# Side-chain changes in a minibinder against a ribosomal-protein-alanine acetyltransferase

The binder covered a largely nonpolar surface on the ribosomal-protein-alanine acetyltransferase of Limosilactobacillus, formed mainly by the N-terminal helix, the loop after it and part of a nearby helix. The 81-residue minibinder met this surface with two helices and a loop. All structures were computer models, and every effect on binding was predicted from them rather than measured.

Target sequence: MTLTMFKKFSRWFAGFLDDVNGKPVHYQDHNVVINRQRYRLVRGQLLDIPQLLEVEKEIYGRTPWNKMAFKIDLSRPNTLYLLLIDGDSKQLVGFIGAAFNAYTQDVHITNFGVLPAWQHQGLGTFLLSEIERKAQADHFVSMSLEVRRSNRQAQRLYREIGFHQTQTRARYYRDNGEDAFDMLKKLEREGK

Starting design: MTEEEKRKRVDELMPETWQLISEAAAILLEMVNKGMPSWRRSRRRLRKILNELESAPELTEEVLSEKIAELREFIEDYYAQ

Co-folded model of the target and the binder:
């Protein structure tokens, strides 16, 4: 367990305390087709933590902090995890987690990943679009996230779908002293 | 005690610390869902613990042991009522 993971978890837990009485987010599981492949899109639950940990391990490496973060995230009524399950193999191949903060009217992407073998097939864009659709349907005004300075591929994806950088967090990632970029996407709403 | 031994002790306490934080968070969420009037005081108590962990210049065995004790007391207080 590293201090870098502690800082990320502590900031996330502070957000939990800020909006612990947030309204439940509701979501209906359904089938989807992405790039001509069939998937099931389901809301993540506590029972899914072992599969989520295995996916995180394949994408990012092992960390005990991810288990605790998943447990807290999946226990919050105002948090939504969407899981993509391959229609043929029934394997969990990608996921996105978001906190719907009614106080700030922002939907913050807390965790996001797609297995390497399934990347570049539109799954990441799809998952982000689904959170955006839900955020718009629930009348939220923005989406936000943090991304490593060095992760140019993710930054490019986020810019393509309408996020822009709002600030740099100096030395946010302790493992190499790397900065994080905060990114924001404003959502269009009626009756502004 | 060597610096390596100090680091090993901290590493041994970190999983327990986060497990207790997770349990405390679940309790607070349940208090909110049940409409228990004390949930705001409980949130403030947990925020104080978090702030002290975040403000510590170094996460030592002493700091973690103190917060573990405070988290256990929070959990015990809930089940004692």
């Amino acid at each position: 367990m590293t201090l870098t993971m502690f800082k990320k978890f502590s900031r996330w837990f502070a957000g939990f305390l800020d909006d612990v009485n947030g309204k439940p987010v509701h979501y209906q599981d359904h089938n989807v087709v992405i790039n001509r492949q069939r998937y099931r899109l389901v809301r993540g639950q506590l029972l899914d933590i072992p599969q989520l940990l295995e996916v995180e391990k394949e994408i990012y490496g092992r960390t005990p902090w991810n288990k605790m973060a998943f447990k807290i995230d999946l226990s919050r009524p105002n948090t939504l995890y969407l899981l993509l399950i391959d229609g043929d193999s029934k394997q969990l191949v990608g996921f996105i987690g978001a906190a719907f903060n009614a106080y700030t009217q922002d939907v913050h992407i807390t965790n996001f990943g797609v297995l390497p073998a399934w990347q570049h097939q539109g799954l990441g864009t799809f998952l982000l679009s689904e959170i955006e659709r839900k955020a718009q349907a629930d009348h939220f005004v923005s989406m936000s996230l943090e991304v490593r300075r060095s992760n140019r591929q993710a930054q490019r994806l986020y810019r393509e779908i309408g996020f822009h950088q709002t600030q740099t967090r100096a030395r946010y990632y302790r493992d190499n002293g790397e900065d994080a970029f905060d990114m924001l996407k404003k959502l269009e709403r009626e009756g502004k | 005690m060597t610096e390596e031994e100090k680091r090993k002790r901290v590493d041994e306490l970190m999983p327990e610390t986060w497990q207790l934080i997770s349990e405390a968070a679940a309790i607070l969420l349940e208090m909110v869902n049940k409409g228990m009037p004390s949930w705001r005081r409980s949130r403030r108590r947990l925020r104080k613990i978090l702030n002290e962990l975040e403000s510590a210049p170094e996460l030592t065995e002493e700091v973690l042991s103190e917060k573990i004790a405070e988290l256990r007391e929070f959990i015990e207080d809930y089940y004692a009522q």

Each variant was made from the running best, initially the starting design, and compared with it. Changes were carried forward only where stated.

## 1. R47M

Arg47, in binder helix 2, lay against target Leu17 and formed a salt bridge with target Asp18. Methionine was predicted to impair binding severely. No reliable complex emerged, possibly because a neutral side chain could not pair with the aspartate.

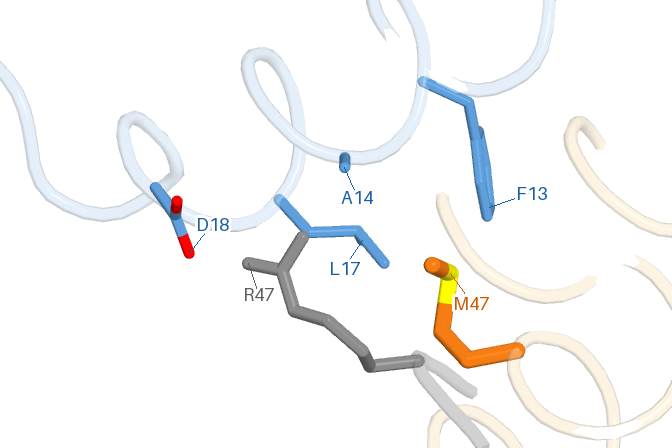
R47M near target Leu17 and Asp18, with the old side chain gray, the new one orange and target residues blue. In every panel, a dashed line is a polar contact in that particular model; only those that persist from model to model count as bonds in the text.

## 2. R47Q

Glutamine replaced the same arginine beside target Leu17 and Asp18. The change was predicted to be strongly deleterious. The binder's placement became uncertain, suggesting that hydrogen-bonding capacity alone could not replace the salt bridge.

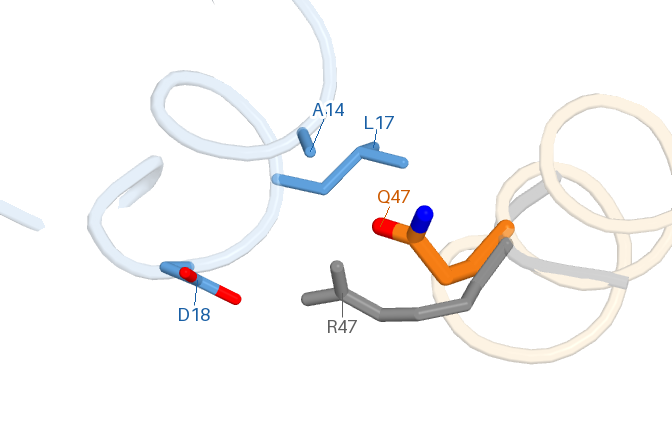
R47Q laid onto the earlier pose, beside target Ala14, Leu17 and Asp18.

## 3. R47K

Lysine offered a different positive group at the position touching target Leu17 and Asp18. It was predicted to be highly damaging, and the binding mode was unresolved. Charge alone therefore seemed insufficient; arginine's reach or its branched guanidinium group probably mattered.

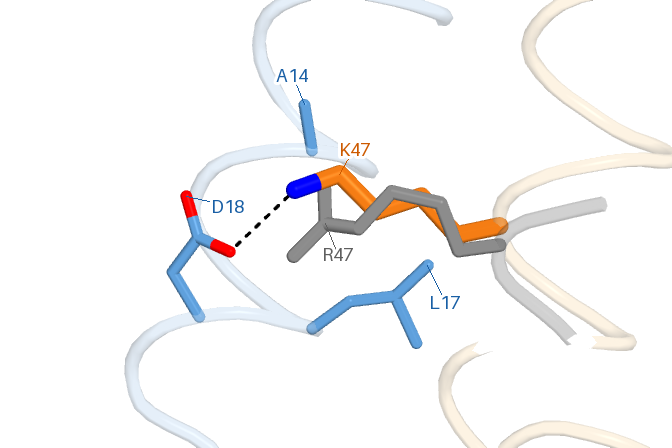
R47K with target Ala14, Leu17 and Asp18.

## 4. W18Y and R43I

Binder Trp18, in helix 1, touched target Met1, Phe6 and Phe9, while binder Arg43, in helix 2, rested on target Leu17 and hydrogen-bonded to its backbone. Together, the changes were predicted to impair binding greatly. No dependable arrangement was found. Isoleucine cannot make a side-chain hydrogen bond and tyrosine offers a smaller ring system, but their effects could not be separated.

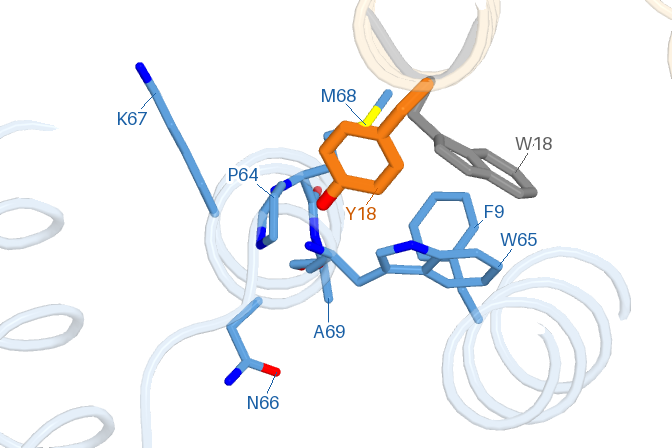
W18Y laid onto the earlier pose, near target Phe9, Trp65 and Met68.

## 5. W18M

Methionine replaced the binder tryptophan that contacted target Met1, Phe6 and Phe9. This was predicted to be beneficial, and the variant became the running best. Met18 retained both phenylalanine contacts, although neither it nor binder Met14 now reached target Met1. A flexible chain may have fitted the rings more easily, but the contacts alone did not explain the gain.

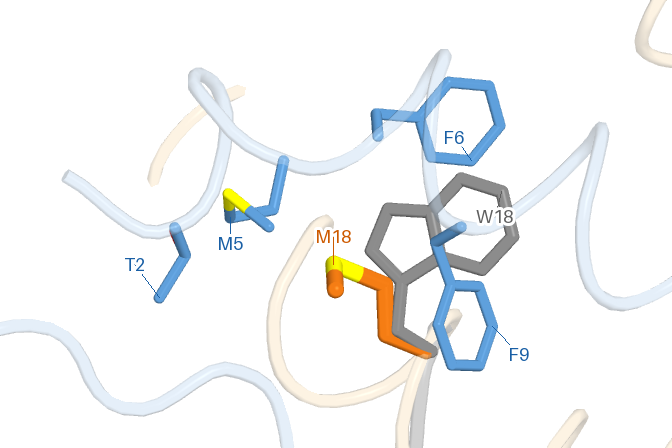
W18M near target Phe6 and Phe9, with the old binder laid onto the new pose.

## 6. L46R

Leu46, in binder helix 2, sat against target Phe13 and Leu17. Arginine here was predicted to be severely damaging. The binder could not be placed reliably, plausibly because a charge had entered a nonpolar contact.

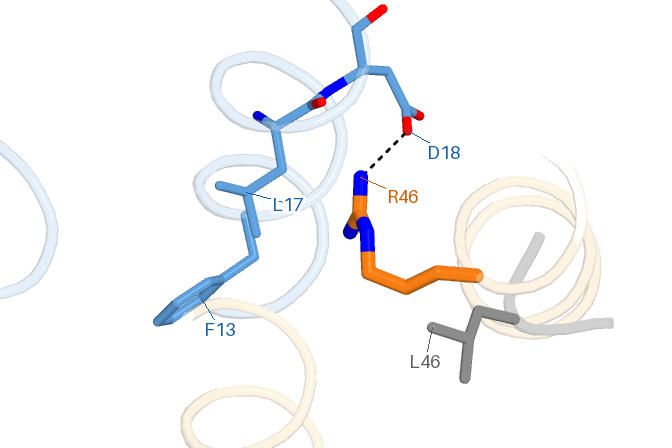
L46R with target Phe13, Leu17 and Asp18.

## 7. M14L

Met14, in binder helix 1, touched target Leu3 and Phe6. Leucine was predicted to be neutral and was not retained. It kept both contacts and added target Met1, suggesting that either nonpolar side chain could serve.

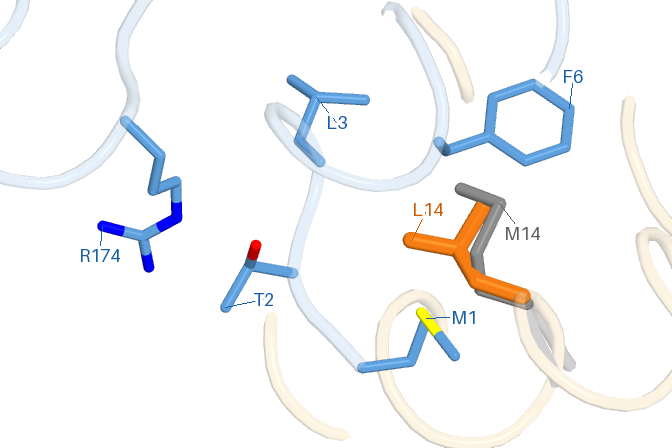
M14L with target Met1, Leu3 and Phe6.

## 8. E54M

Glu54, in binder helix 2, only grazed target Ser10. The change was predicted to be tolerated, without advantage. Methionine made fuller contact with the serine, but a small polar partner probably offered little hydrophobic reward.

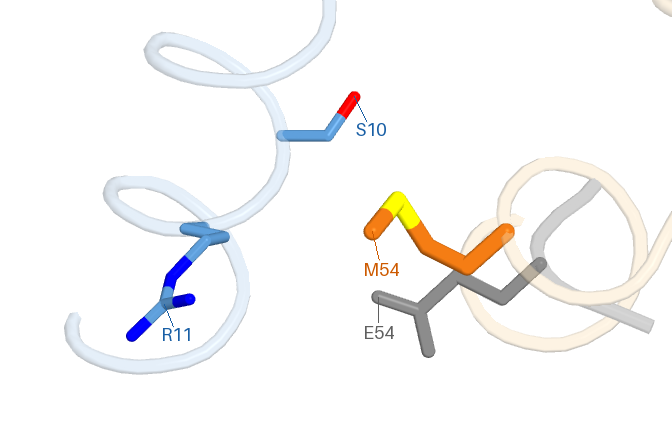
E54M beside target Ser10 and Arg11.

## 9. A25L

Ala25, in binder helix 1, faced target Phe13 and Phe16. Leucine was predicted to impair binding. It additionally reached target Trp12, and other contacts shifted. Binder Met18, Glu54 and Leu59 gained contacts, whereas binder Ile21, Ala26 and Leu28 lost target Phe9, Ile72 and Phe16, respectively. The extra bulk may have disturbed the seating of helix 1.

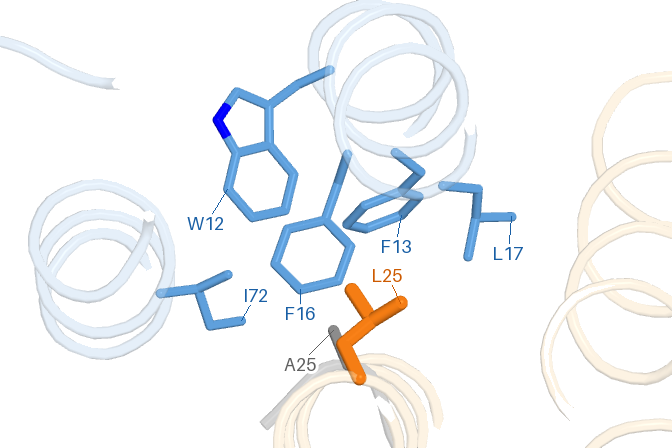
A25L among target Trp12, Phe13 and Phe16.

## 10. I21F

Ile21, in binder helix 1, contacted target Phe9 and Phe13. The predicted effect of phenylalanine was neutral. It kept the same partners, while binder Ala25 gained target Ile72 and binder Leu59 lost target Phe6. An aromatic ring apparently added nothing over an aliphatic chain.

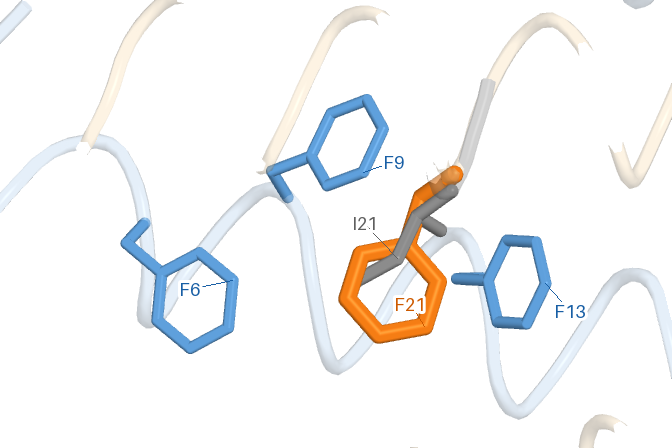
I21F with target Phe6, Phe9 and Phe13.

## 11. L28F

Leu28, in binder helix 1, lay against target Phe16 and Val20. Phenylalanine was predicted to be strongly deleterious. The complex was poorly defined, perhaps because the rigid ring did not fit the space that leucine occupied.

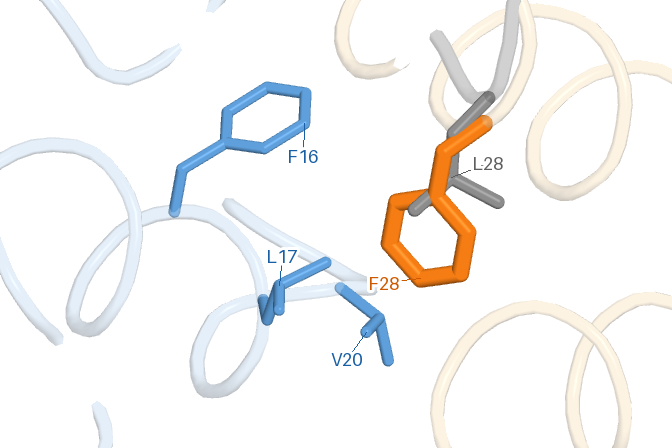
L28F with target Phe16, Leu17 and Val20.

## 12. V32L

Val32, late in binder helix 1, touched Val20 and Asn21 in the target loop. Leucine was predicted to impair binding sharply. No trustworthy geometry remained to show why, although room beside the loop may have been limited.

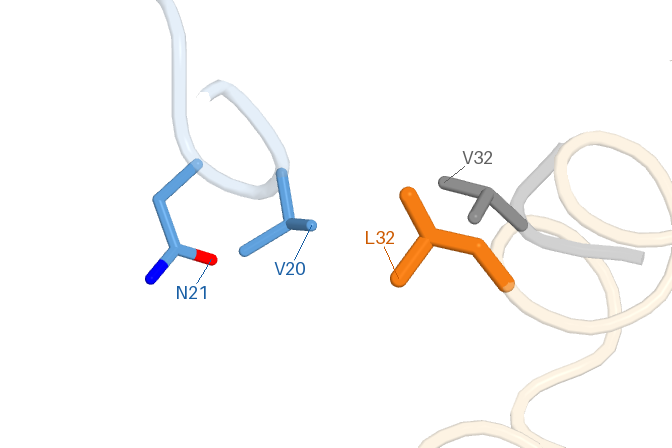
V32L beside target Val20 and Asn21.

## 13. P15R and M18W

In binder helix 1, Pro15 touched target Thr2, and Met18 touched target Phe6 and Phe9. The pair of changes was predicted to be advantageous, and both entered the running best. Arg15 only brushed target Met1, the restored Trp18 contacted target Met1 and Phe9, and binder Met14 regained target Met1.

This variant differed from the starting design only by P15R, which pointed to a benefit from that change when Trp18 was present. Removing proline may have regularized the helix. Methionine was never tried alongside Arg15, so the preference at position 18 remained open.

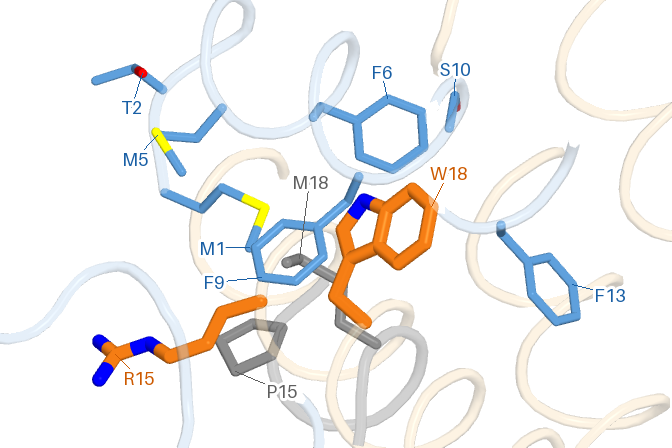
P15R and M18W with target Met1, Thr2, Phe6 and Phe9.

## 14. S22L

Ser22, in binder helix 1, contacted target Met68. Leucine was predicted to improve binding and was carried forward. It reached target Trp12, Met68, Ala69 and Ile72, while binder Glu23 gained target Met68 and binder Ala25 lost target Phe13. Leucine probably filled a nonpolar recess between the two target helices.

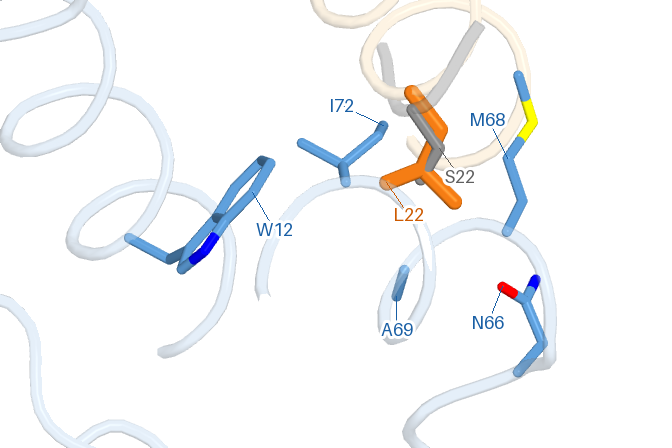
S22L among target Trp12, Met68, Ala69 and Ile72.

## 15. L22R

Arginine replaced the binder leucine that touched target Trp12, Met68, Ala69 and Ile72. A highly damaging effect was predicted. The binder lacked a well-defined position, consistent with the cost of burying a charge among nonpolar residues.

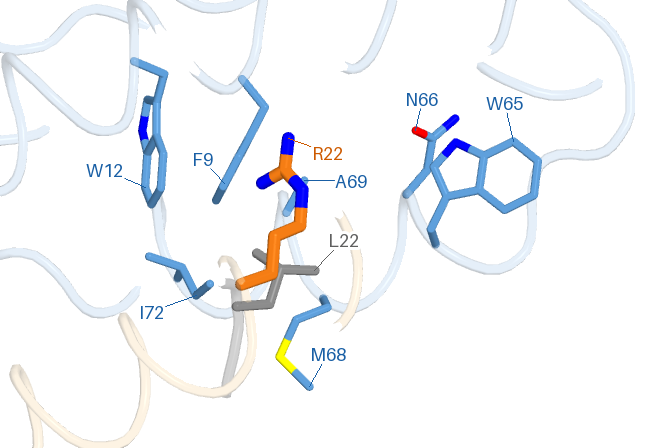
L22R with target Trp12, Met68, Ala69 and Ile72.

## 16. R47F

In the running best, binder Arg47 hydrogen-bonded to the backbone of target Ala14, besides touching Leu17 and pairing with Asp18. Phenylalanine was predicted to be severely deleterious. Its contacts could not be assigned with confidence, but the ring could supply neither polar interaction, a likely cause of the loss.

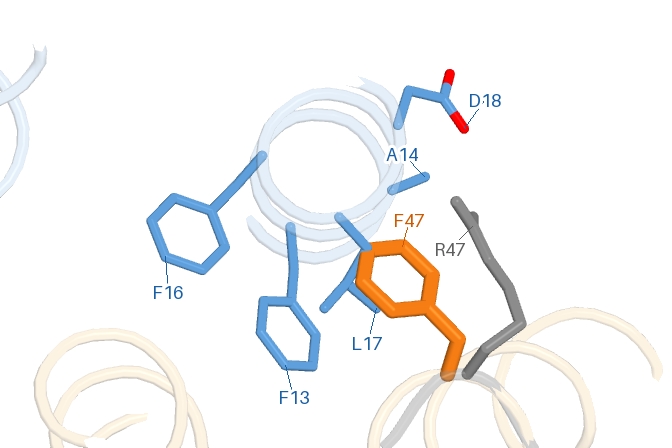
R47F laid onto the earlier pose, near target Ala14, Leu17 and Asp18.

## 17. I21M

Binder Ile21 now touched only target Phe13. Methionine was predicted to be tolerated, leaving the running best unchanged. It kept that contact, while binder Asp11 gained target Met1 and binder Ala25 regained target Phe13. As with I21F, the position seemed to accept differently shaped nonpolar side chains.

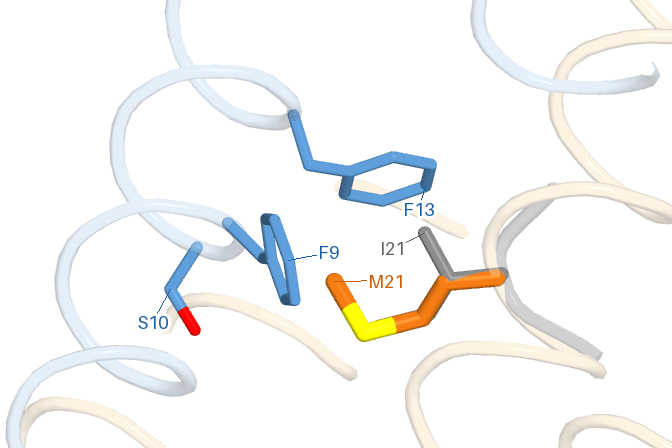
I21M with target Phe9, Ser10 and Phe13.

## The best design and what the predictions favored

Variant 14 was the best overall. It differed from the start by P15R and S22L, had a confidently modelled interface and was predicted to bind far better.

Final sequence: MTEEEKRKRVDELMRETWQLILEAAAILLEMVNKGMPSWRRSRRRLRKILNELESAPELTEEVLSEKIAELREFIEDYYAQ

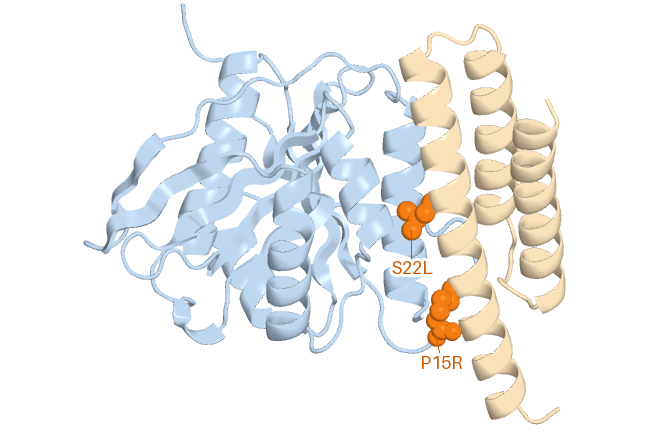
The final complex, with the target pale blue, the binder pale orange and the side chains changed by P15R and S22L as orange spheres.

The predictions favored a continuous nonpolar face along the target's N-terminal helix. Binder Met14, Trp18, Ile21, Ala25, Leu28, Leu29, Leu46, Leu50 and Leu53 covered its aromatic residues, and Leu22 extended this face to the helix bearing target Met68 and Ile72. Polar contacts bordered the face: binder Arg47 paired with target Asp18, and binder Arg43 bonded to the backbone of target Leu17. Binder Glu54 also met target Arg171 and Tyr172 in the final model, although the value of those contacts was not tested.

For this target, the predictions thus favored a binder with arginine at 47, leucine at 22 and, alongside Trp18, arginine over proline at 15. Positions 14 and 21 accepted other nonpolar side chains. The changes to avoid were added bulk at 25, 28 or 32, arginine at the nonpolar positions 22 and 46, and replacement of Arg47, even by lysine.